# Shaping a nanobody to a charged face of MraZ

How does a binder hold on to a surface that is mostly polar? This site on the transcriptional regulator MraZ, from Myxococcia, is a largely helical patch of glutamates, arginines and serines. Water already serves such groups well, so a binder must replace the hydrogen bonds it displaces and find nonpolar surface where it can. Every structure and outcome here is a computed prediction, and none comes from an assay.

Target sequence: MFTGRYEHTVDSKGRVAIPSKFREVLAGSYADDRLIITSFIDPCLIAYPVSEWRSFEERIRTLPRFDPKVLQLKRVLVSGATECPIDGNGRVLIPPVLRQFAGLEREVVWAGMVDTIEIWAKSAWEKMFAEARGNVGALGAALGDLGL

Starting nanobody: EVQLVESGGGLVEAGGSLRLSCVASGLTLKYVSLAWFRQVPGQEREFVSHINHPRSRTYYADSVKGRFTISRDNAKNAMYLQMNELKPDDTAVYYCAAKFGSKLGIRQPGAYDFWGQGTQVTVSS

Modelled complex:
């Protein structure tokens, strides 16, 4: 399970260290040294362990093939996905297209999201987090509807 | 369309063995986590066994541990439950189930995305 928030820096070539706690989960629970990195709605990147990505692809494959919403999901999320191997120093190279999409600068935040990881520009994270804290009351009601 | 089809149930004497199979169409079992549940009339579905998709780690209910073995064959797109040393208390309808993603709520029926229609196992005393 991926939990916690970790600040790291991106080097001039676009490489960034994966938090050591996340590497422990990848090695222990997944036995894999690769991440699938993509983007979707929020101004961040989403990183999947490869087996979680394969399971997600299978879920998509069971959806109505020609539904316009399913097609748009595939075009944005699936077609934008890139396999990023973890190097011997525990870093990944994030493709330039994805760094540009998320506005990644020197400082980034790695956020654990249970079975996935998010990667944010620090400034974008701080803006998103301030807005989320301001809406906690409304969030509580929505969580109750989900049985939380 | 996703279908899970159980087979291999039947009548067996106490102490005997059965092997249940679950074959999938429309779903690649290699990429999902799989489970067996069982149900007697008037009761909720009971967890029997689970095999996760990342590492094929296996989990068992205490009542079947050491007697039952879950496995899968990715080439045949099938899951199996080898049931040995069967007892009358093992009499139930057995269901295969599949879920996307790994872990979380593996013992809870509500966590599973697809279900088979079930196969009856009856153990005579």
């Amino acid at each position: 399970m991926f939990t916690g928030r970790y600040e790291h820096t991106v080097d001039s070539k676009g490489r960034v260290a994966i938090p050591s706690k996340f590497r422990e989960v990848l090695a222990g629970s997944y036995a894999d040294d690769r991440l699938i990195i993509t983007s979707f709605i929020d101004p961040c990147l989403i990183a999947y362990p490869v087996s979680e990505w394969r399971s997600f692809e299978e879920r998509i494959r069971t959806l109505p093939r020609f539904d316009p919403k399913v097609l748009q999901l595939k075009r944005v999320l699936v077609s934008g996905a890139t396999e990023c191997p973890i190097d011997g120093n525990g870093r990944v190279l994030i493709p330039p297209v994805l760094r540009q999409f998320a506005g990644l600068e020197r400082e980034v935040v790695w956020a654990g999201m249970v079975d996935t990881i998010e990667i944010w520009a620090k400034s974008a994270w701080e803006k998103m987090f301030a807005e989320a804290r301001g809406n906690v009351g409304a969030l509580g009601a929505a969580l109750g509807d989900l049985g939380l | 369309e996703v279908q899970l089809v159980e087979s291999g149930g039947g009548l067996v004497e106490a102490g005997g063995s059965l092997r249940l199979s679950c074959v999938a169409s429309g779903l690649t079992l290699k990429y999902v986590s799989l489970a067996w549940f069982r149900q007697v009339p008037g009761q909720e579905r009971e967890f029997v066994s689970h095999i996760n998709h990342p590492r094929s780690r296996t989990y068992y209910a205490d009542s079947v541990k050491g007697r039952f073995t879950i496995s899968r064959d990715n080439a045949k797109n099938a899951m199996y439950l080898q049931m040995n040393e069967l007892k009358p208390d093992d009499t139930a309808v057995y269901y295969c189930a599949a879920k996307f993603g790994s872990k979380l709520g593996i013992r809870q029926p509500g966590a599973y995305d697809f279900w088979g229609q079930g196969t009856q196992v009856t153990v005579s005393s």

Residues are numbered sequentially along each chain, without an antibody numbering scheme. Every change is in the binder, and each variant is compared with the template, the best design so far, beginning with the starting nanobody.

## The three loops along the helix

Problem: Binder H53, in CDR2, rests against target S51, and binder F100, in CDR3, lies on target E58 and R59. What does H53R/F100Y do?

Solution: The model finds this variant much less likely to bind and cannot place it reliably. The longer arginine or the added hydroxyl may fit poorly against the helix, but their effects cannot be separated.

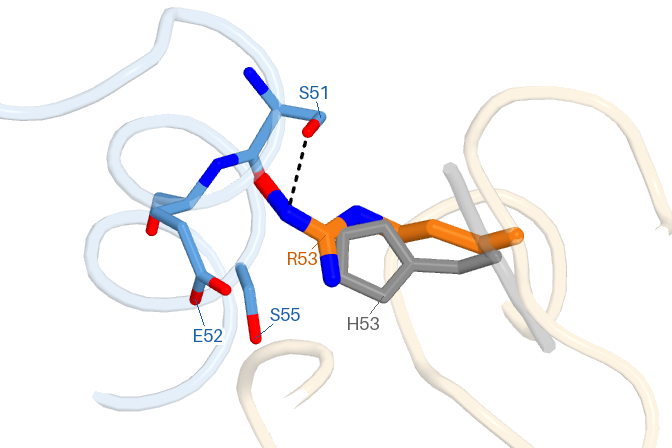
H53R near target S51, E52 and S55, with the old side chain gray, the new one orange and target residues blue. Each close-up shows one of several predicted models, with close polar atoms joined by dashes; the discussion ignores those that don't recur across predictions.

Problem: In CDR1, L27 touches target E58, while Y31 covers target R54 and E58 and makes a backbone hydrogen bond to target S55. CDR3's L104 touches target M1. How does L27Y/Y31D/L104F fare?

Solution: Predicted binding becomes far less likely, and no dependable pose emerges. One possible cause is Y31D, which trades a broad ring for a negative charge near target E58.

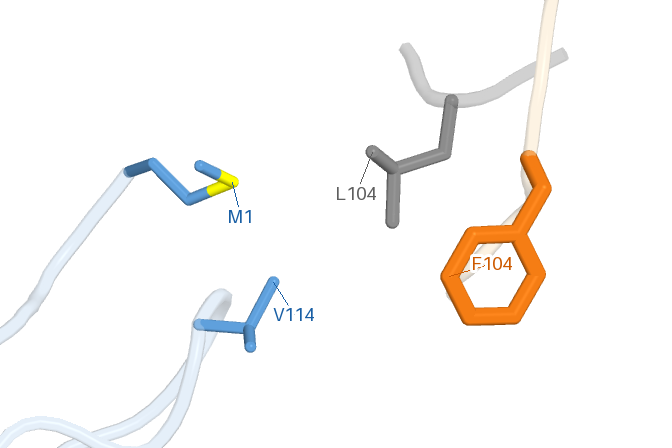
L104F beside target M1 and V114, overlaid on the template's pose.

Problem: CDR1's T28 hydrogen-bonds to target E58 through both backbone and side chain. What follows from T28G?

Solution: By the model, binding is much less likely, with no clear docking position. Glycine has no hydroxyl and loosens the backbone, so both bonds may suffer.

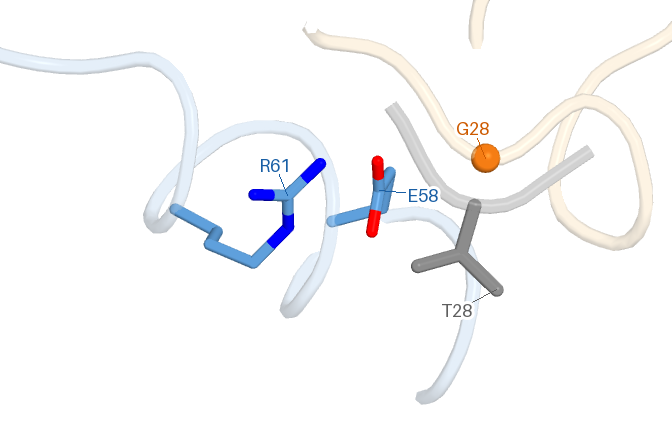
T28G with target E58 and R61.

## The tip of CDR3 and the CDR1 edge

Problem: K103, in CDR3, has no lasting contact with the target. Does K103N matter?

Solution: This variant is more likely to bind, by the model, and becomes the template. N103 settles against target D115, and binder D113 gains a salt bridge to target R59. The shorter, neutral side chain may let the loop seat differently.

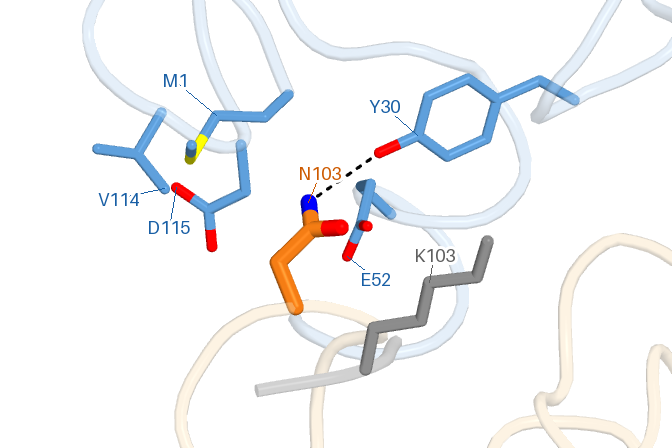
K103N among target M1, Y30, E52, V114 and D115.

Problem: Binder L27 and Y31 flank target E58, with Y31 also reaching target R54 and S55. What happens with L27H/Y31Q?

Solution: The predicted chance of binding falls steeply, and the pose is uncertain. Leucine and tyrosine probably cover the hydrocarbon stems of the charged target side chains better than these more polar replacements do.

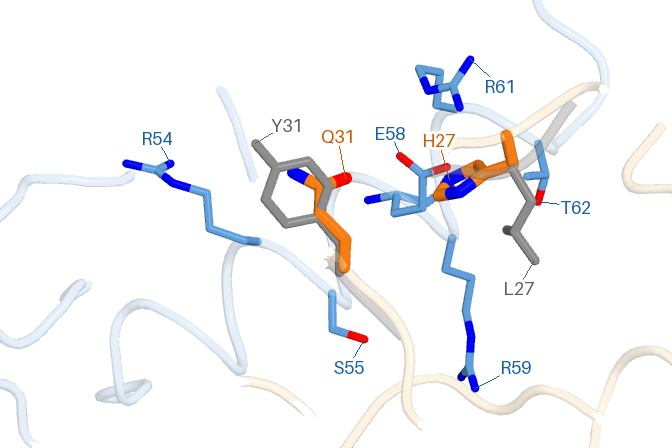
L27H/Y31Q along target R54, S55, E58, R59, R61 and T62, overlaid on the template's pose.

Problem: CDR1's G26 only grazes target E58, R61 and T62, and binder L104 now leans on target V114. What is the effect of G26L/L104K?

Solution: The model rates binding far less likely and settles on no pose. Leucine might crowd the helix or strain a turn that needs glycine, though the lysine could also contribute.

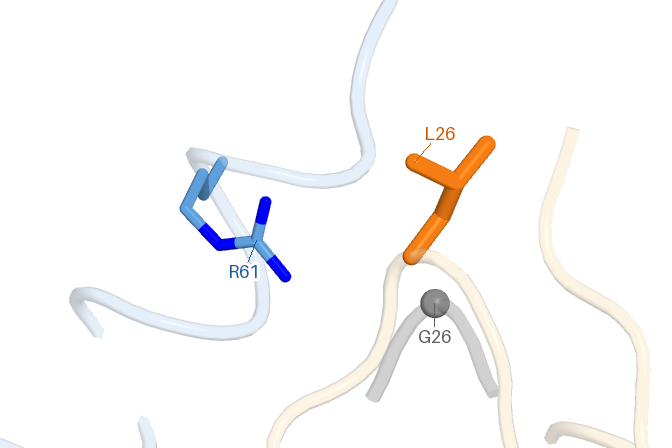
G26L beside target R61.

## The outer edges of the site

Problem: CDR2's R55 hydrogen-bonds to the backbone of target G28 and lies across target S29, Y30 and A31. How does R55L compare?

Solution: It is much less likely to bind in the prediction, which yields no trustworthy complex. Leucine's side chain cannot donate a hydrogen bond, and this template seems to rely on the one from arginine.

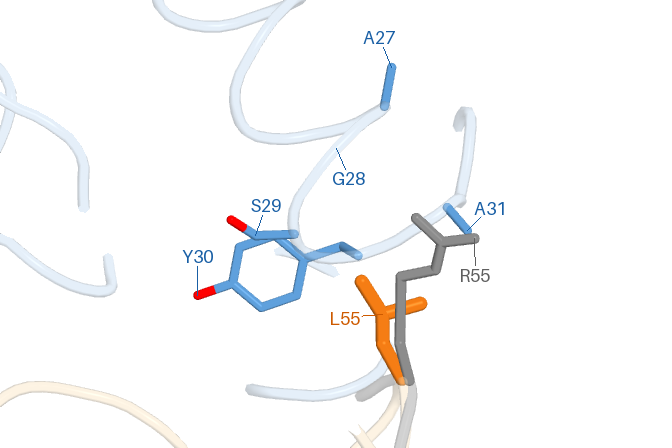
R55L near target A27, G28, S29, Y30 and A31, overlaid on the template's pose.

Problem: Binder L104 sits against target V114. What does L104K do alone?

Solution: Binding is less likely, by the model. K104 still touches target V114, and binder H53 gains a hydrogen bond to the backbone of target S51, so lost contacts do not explain the result. The milder decline suggests that G26L added to the earlier pair's setback.

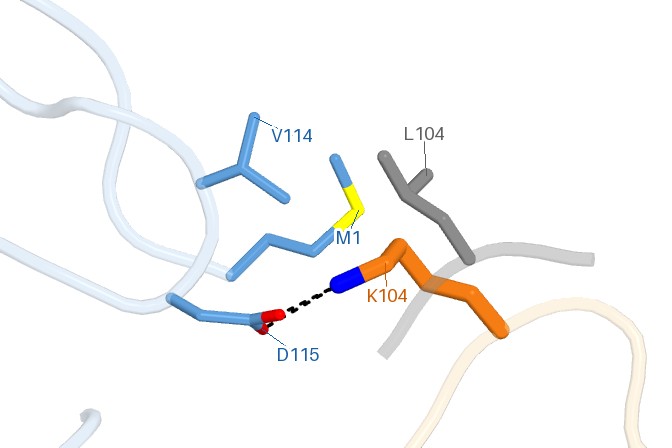
L104K with target M1, V114 and D115.

Problem: Binder T28 now hydrogen-bonds to target E58 and R61, and binder N103 touches target D115. What comes of T28D/N103P?

Solution: The model makes binding far less likely and leaves the placement unresolved. Aspartate could pair with target R61 but may be repelled by target E58, while proline may distort CDR3.

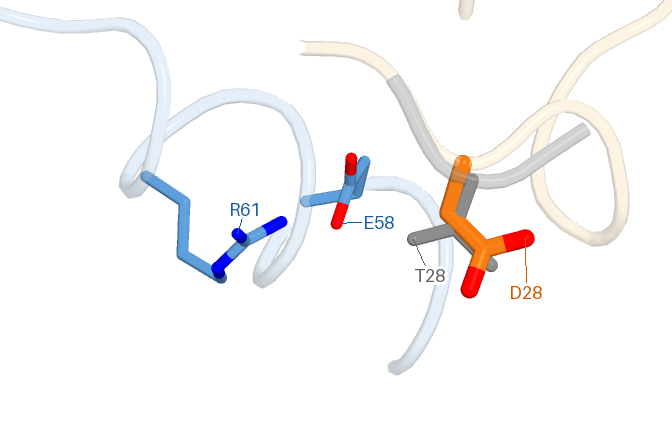
T28D with target E58 and R61.

## CDR2 and the central helix

Problem: In CDR2, P54 rests on target Y30, while N52 and S56 make no persistent target contact. How does N52S/P54V/S56G turn out?

Solution: The predicted likelihood of binding rises, and this becomes the template. V54 keeps the contact with target Y30, binder S52 and G56 still make none, and binder H53 gains a hydrogen bond to target E52. Binder R55 leaves target S29, and the salt bridge from binder D113 disappears. A more pliable loop may position H53 better, but no single change can take the credit.

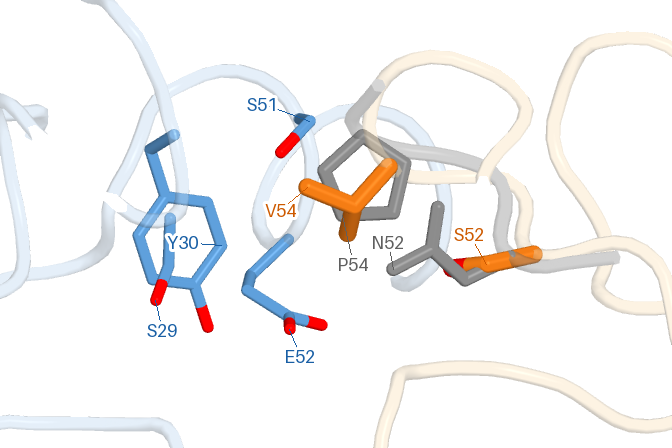
P54V and N52S near target S29, Y30, S51 and E52.

Problem: Binder V54 touches target Y30, and binder F100 covers target E58 and R59. What does adding a hydroxyl to each, V54T/F100Y, do?

Solution: This variant is far less likely to bind, the model says, and its pose is unreliable. Burying a hydroxyl without a partner may be costly. F100Y has now appeared in two large setbacks, though never alone.

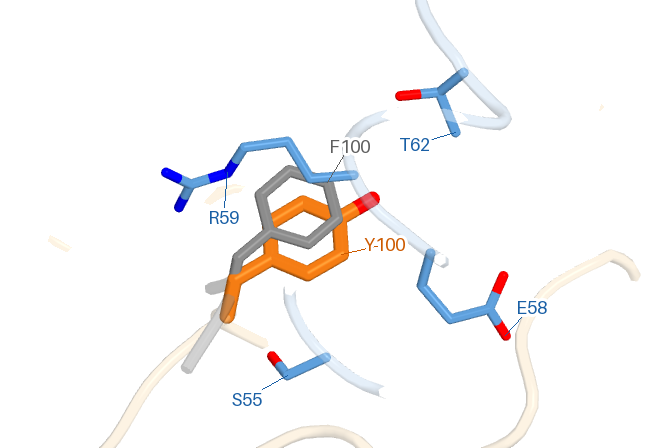
F100Y against target S55, E58, R59 and T62.

Problem: Binder R55 still bonds to the backbone of target G28 and touches target Y30 and A31, while binder L104 just brushes target M1. What does R55L/L104K do here?

Solution: The model judges it more likely to bind, and it becomes the template. L55 rests on target A31, and K104 has no stable contact. Each change was unfavorable alone in the earlier template, and these contacts do not explain the reversal. Perhaps the remodelled CDR2 depends less on R55, or the two changes work together.

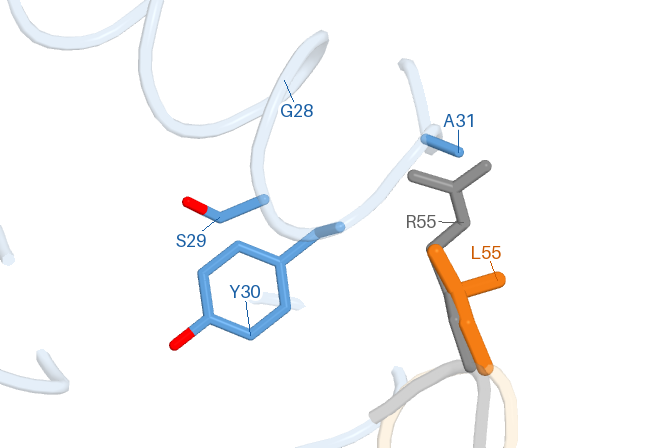
R55L beside target G28, S29, Y30 and A31.

Problem: Binder T28 hydrogen-bonds to target E58 and R61, binder L55 touches target A31, and CDR3's S102 bonds to target E52 through backbone and side chain. What about T28I/L55Y/S102R?

Solution: Modelled binding is much less likely, with no credible pose. Two small hydrogen-bonding side chains are gone and all three replacements are bulkier, so lost bonds or crowding could be responsible.

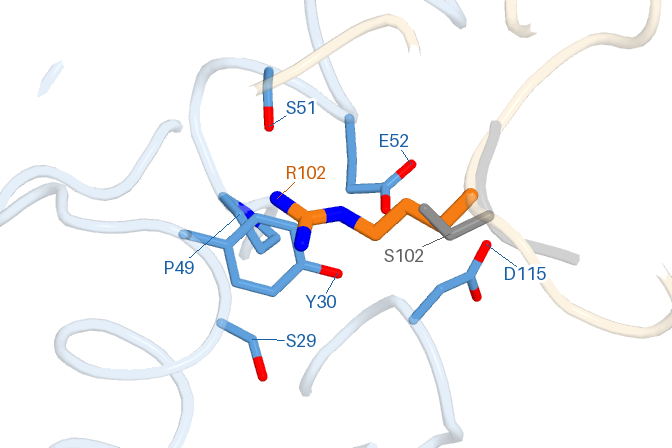
S102R among target S29, Y30, P49, S51, E52 and D115, overlaid on the template's pose.

Problem: CDR2's R57 hydrogen-bonds to the backbone of target G28 and S29 and lies against the latter. What does R57S do?

Solution: The likelihood of binding drops sharply in the model. S57 makes no lasting contact, and binder H53 loses its bond to target E52. Serine is probably too short to anchor the loop. R57 may also explain why R55 could go, since both reach the backbone of target G28.

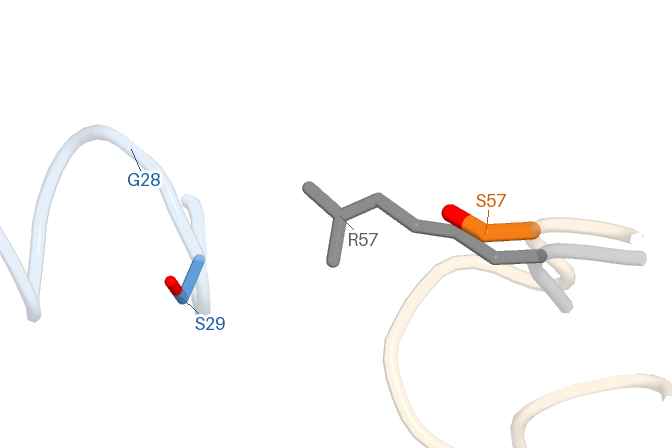
R57S with target G28 and S29.

Problem: Binder F100 lies over target E58 and R59. How does F100D fare?

Solution: Binding is predicted to be far less likely, and the binder has no well-defined position. Aspartate might attract target R59, but it gives up the ring's packing and brings negative charge near target E58.

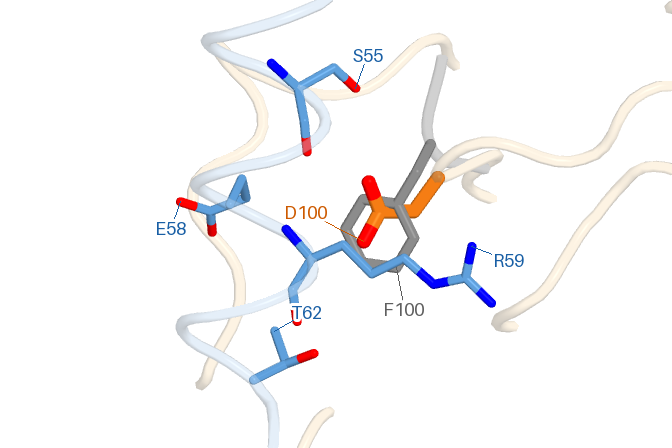
F100D near target S55, E58, R59 and T62, overlaid on the template's pose.

## The whole interface

The best design carries N52S/P54V/R55L/S56G/K103N/L104K. By the model it is far more likely to bind than the starting nanobody, although its predicted interface is only moderately certain.

Final nanobody: EVQLVESGGGLVEAGGSLRLSCVASGLTLKYVSLAWFRQVPGQEREFVSHISHVLGRTYYADSVKGRFTISRDNAKNAMYLQMNELKPDDTAVYYCAAKFGSNKGIRQPGAYDFWGQGTQVTVSS

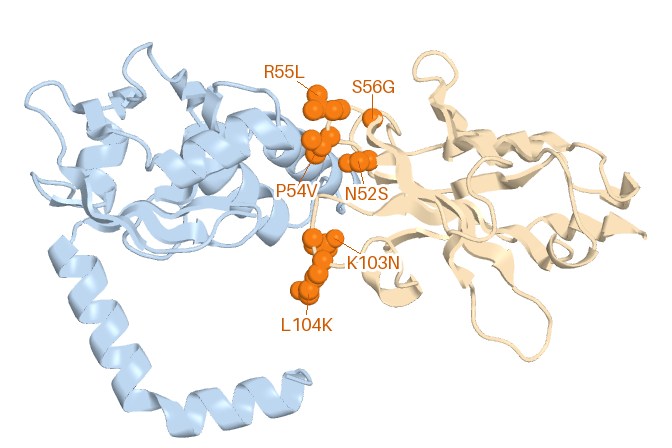
The final complex, with the target pale blue, the binder pale orange and side chains that differ from the start as orange spheres.

What does this target want? The predictions favor nonpolar or aromatic cover along its helix: binder L27, Y31 and F100 around target R54, E58 and R59, with framework V2 on target T62. Among these they favor compact hydrogen-bonding groups, with binder T28 at target E58 and R61, and binder H53 and S102 at target E52. The backbones of binder Y31 and G101 hold target S55.

At the edge, they favor a long donor, binder R57, reaching the backbone of target G28 and S29, with binder V54 and L55 on target Y30 and A31. Asparagine is preferred to lysine at binder position 103.

They disfavor stripping the side chain from binder T28, shortening R57 or making F100 acidic. With less certainty, because these changes came in groups, they disfavor bulk at binder positions 26 and 102, tyrosine at 100 and smaller polar residues at 31. Binder positions 55 and 104 depend on the rest of the design, so a change there is best judged afresh in each template.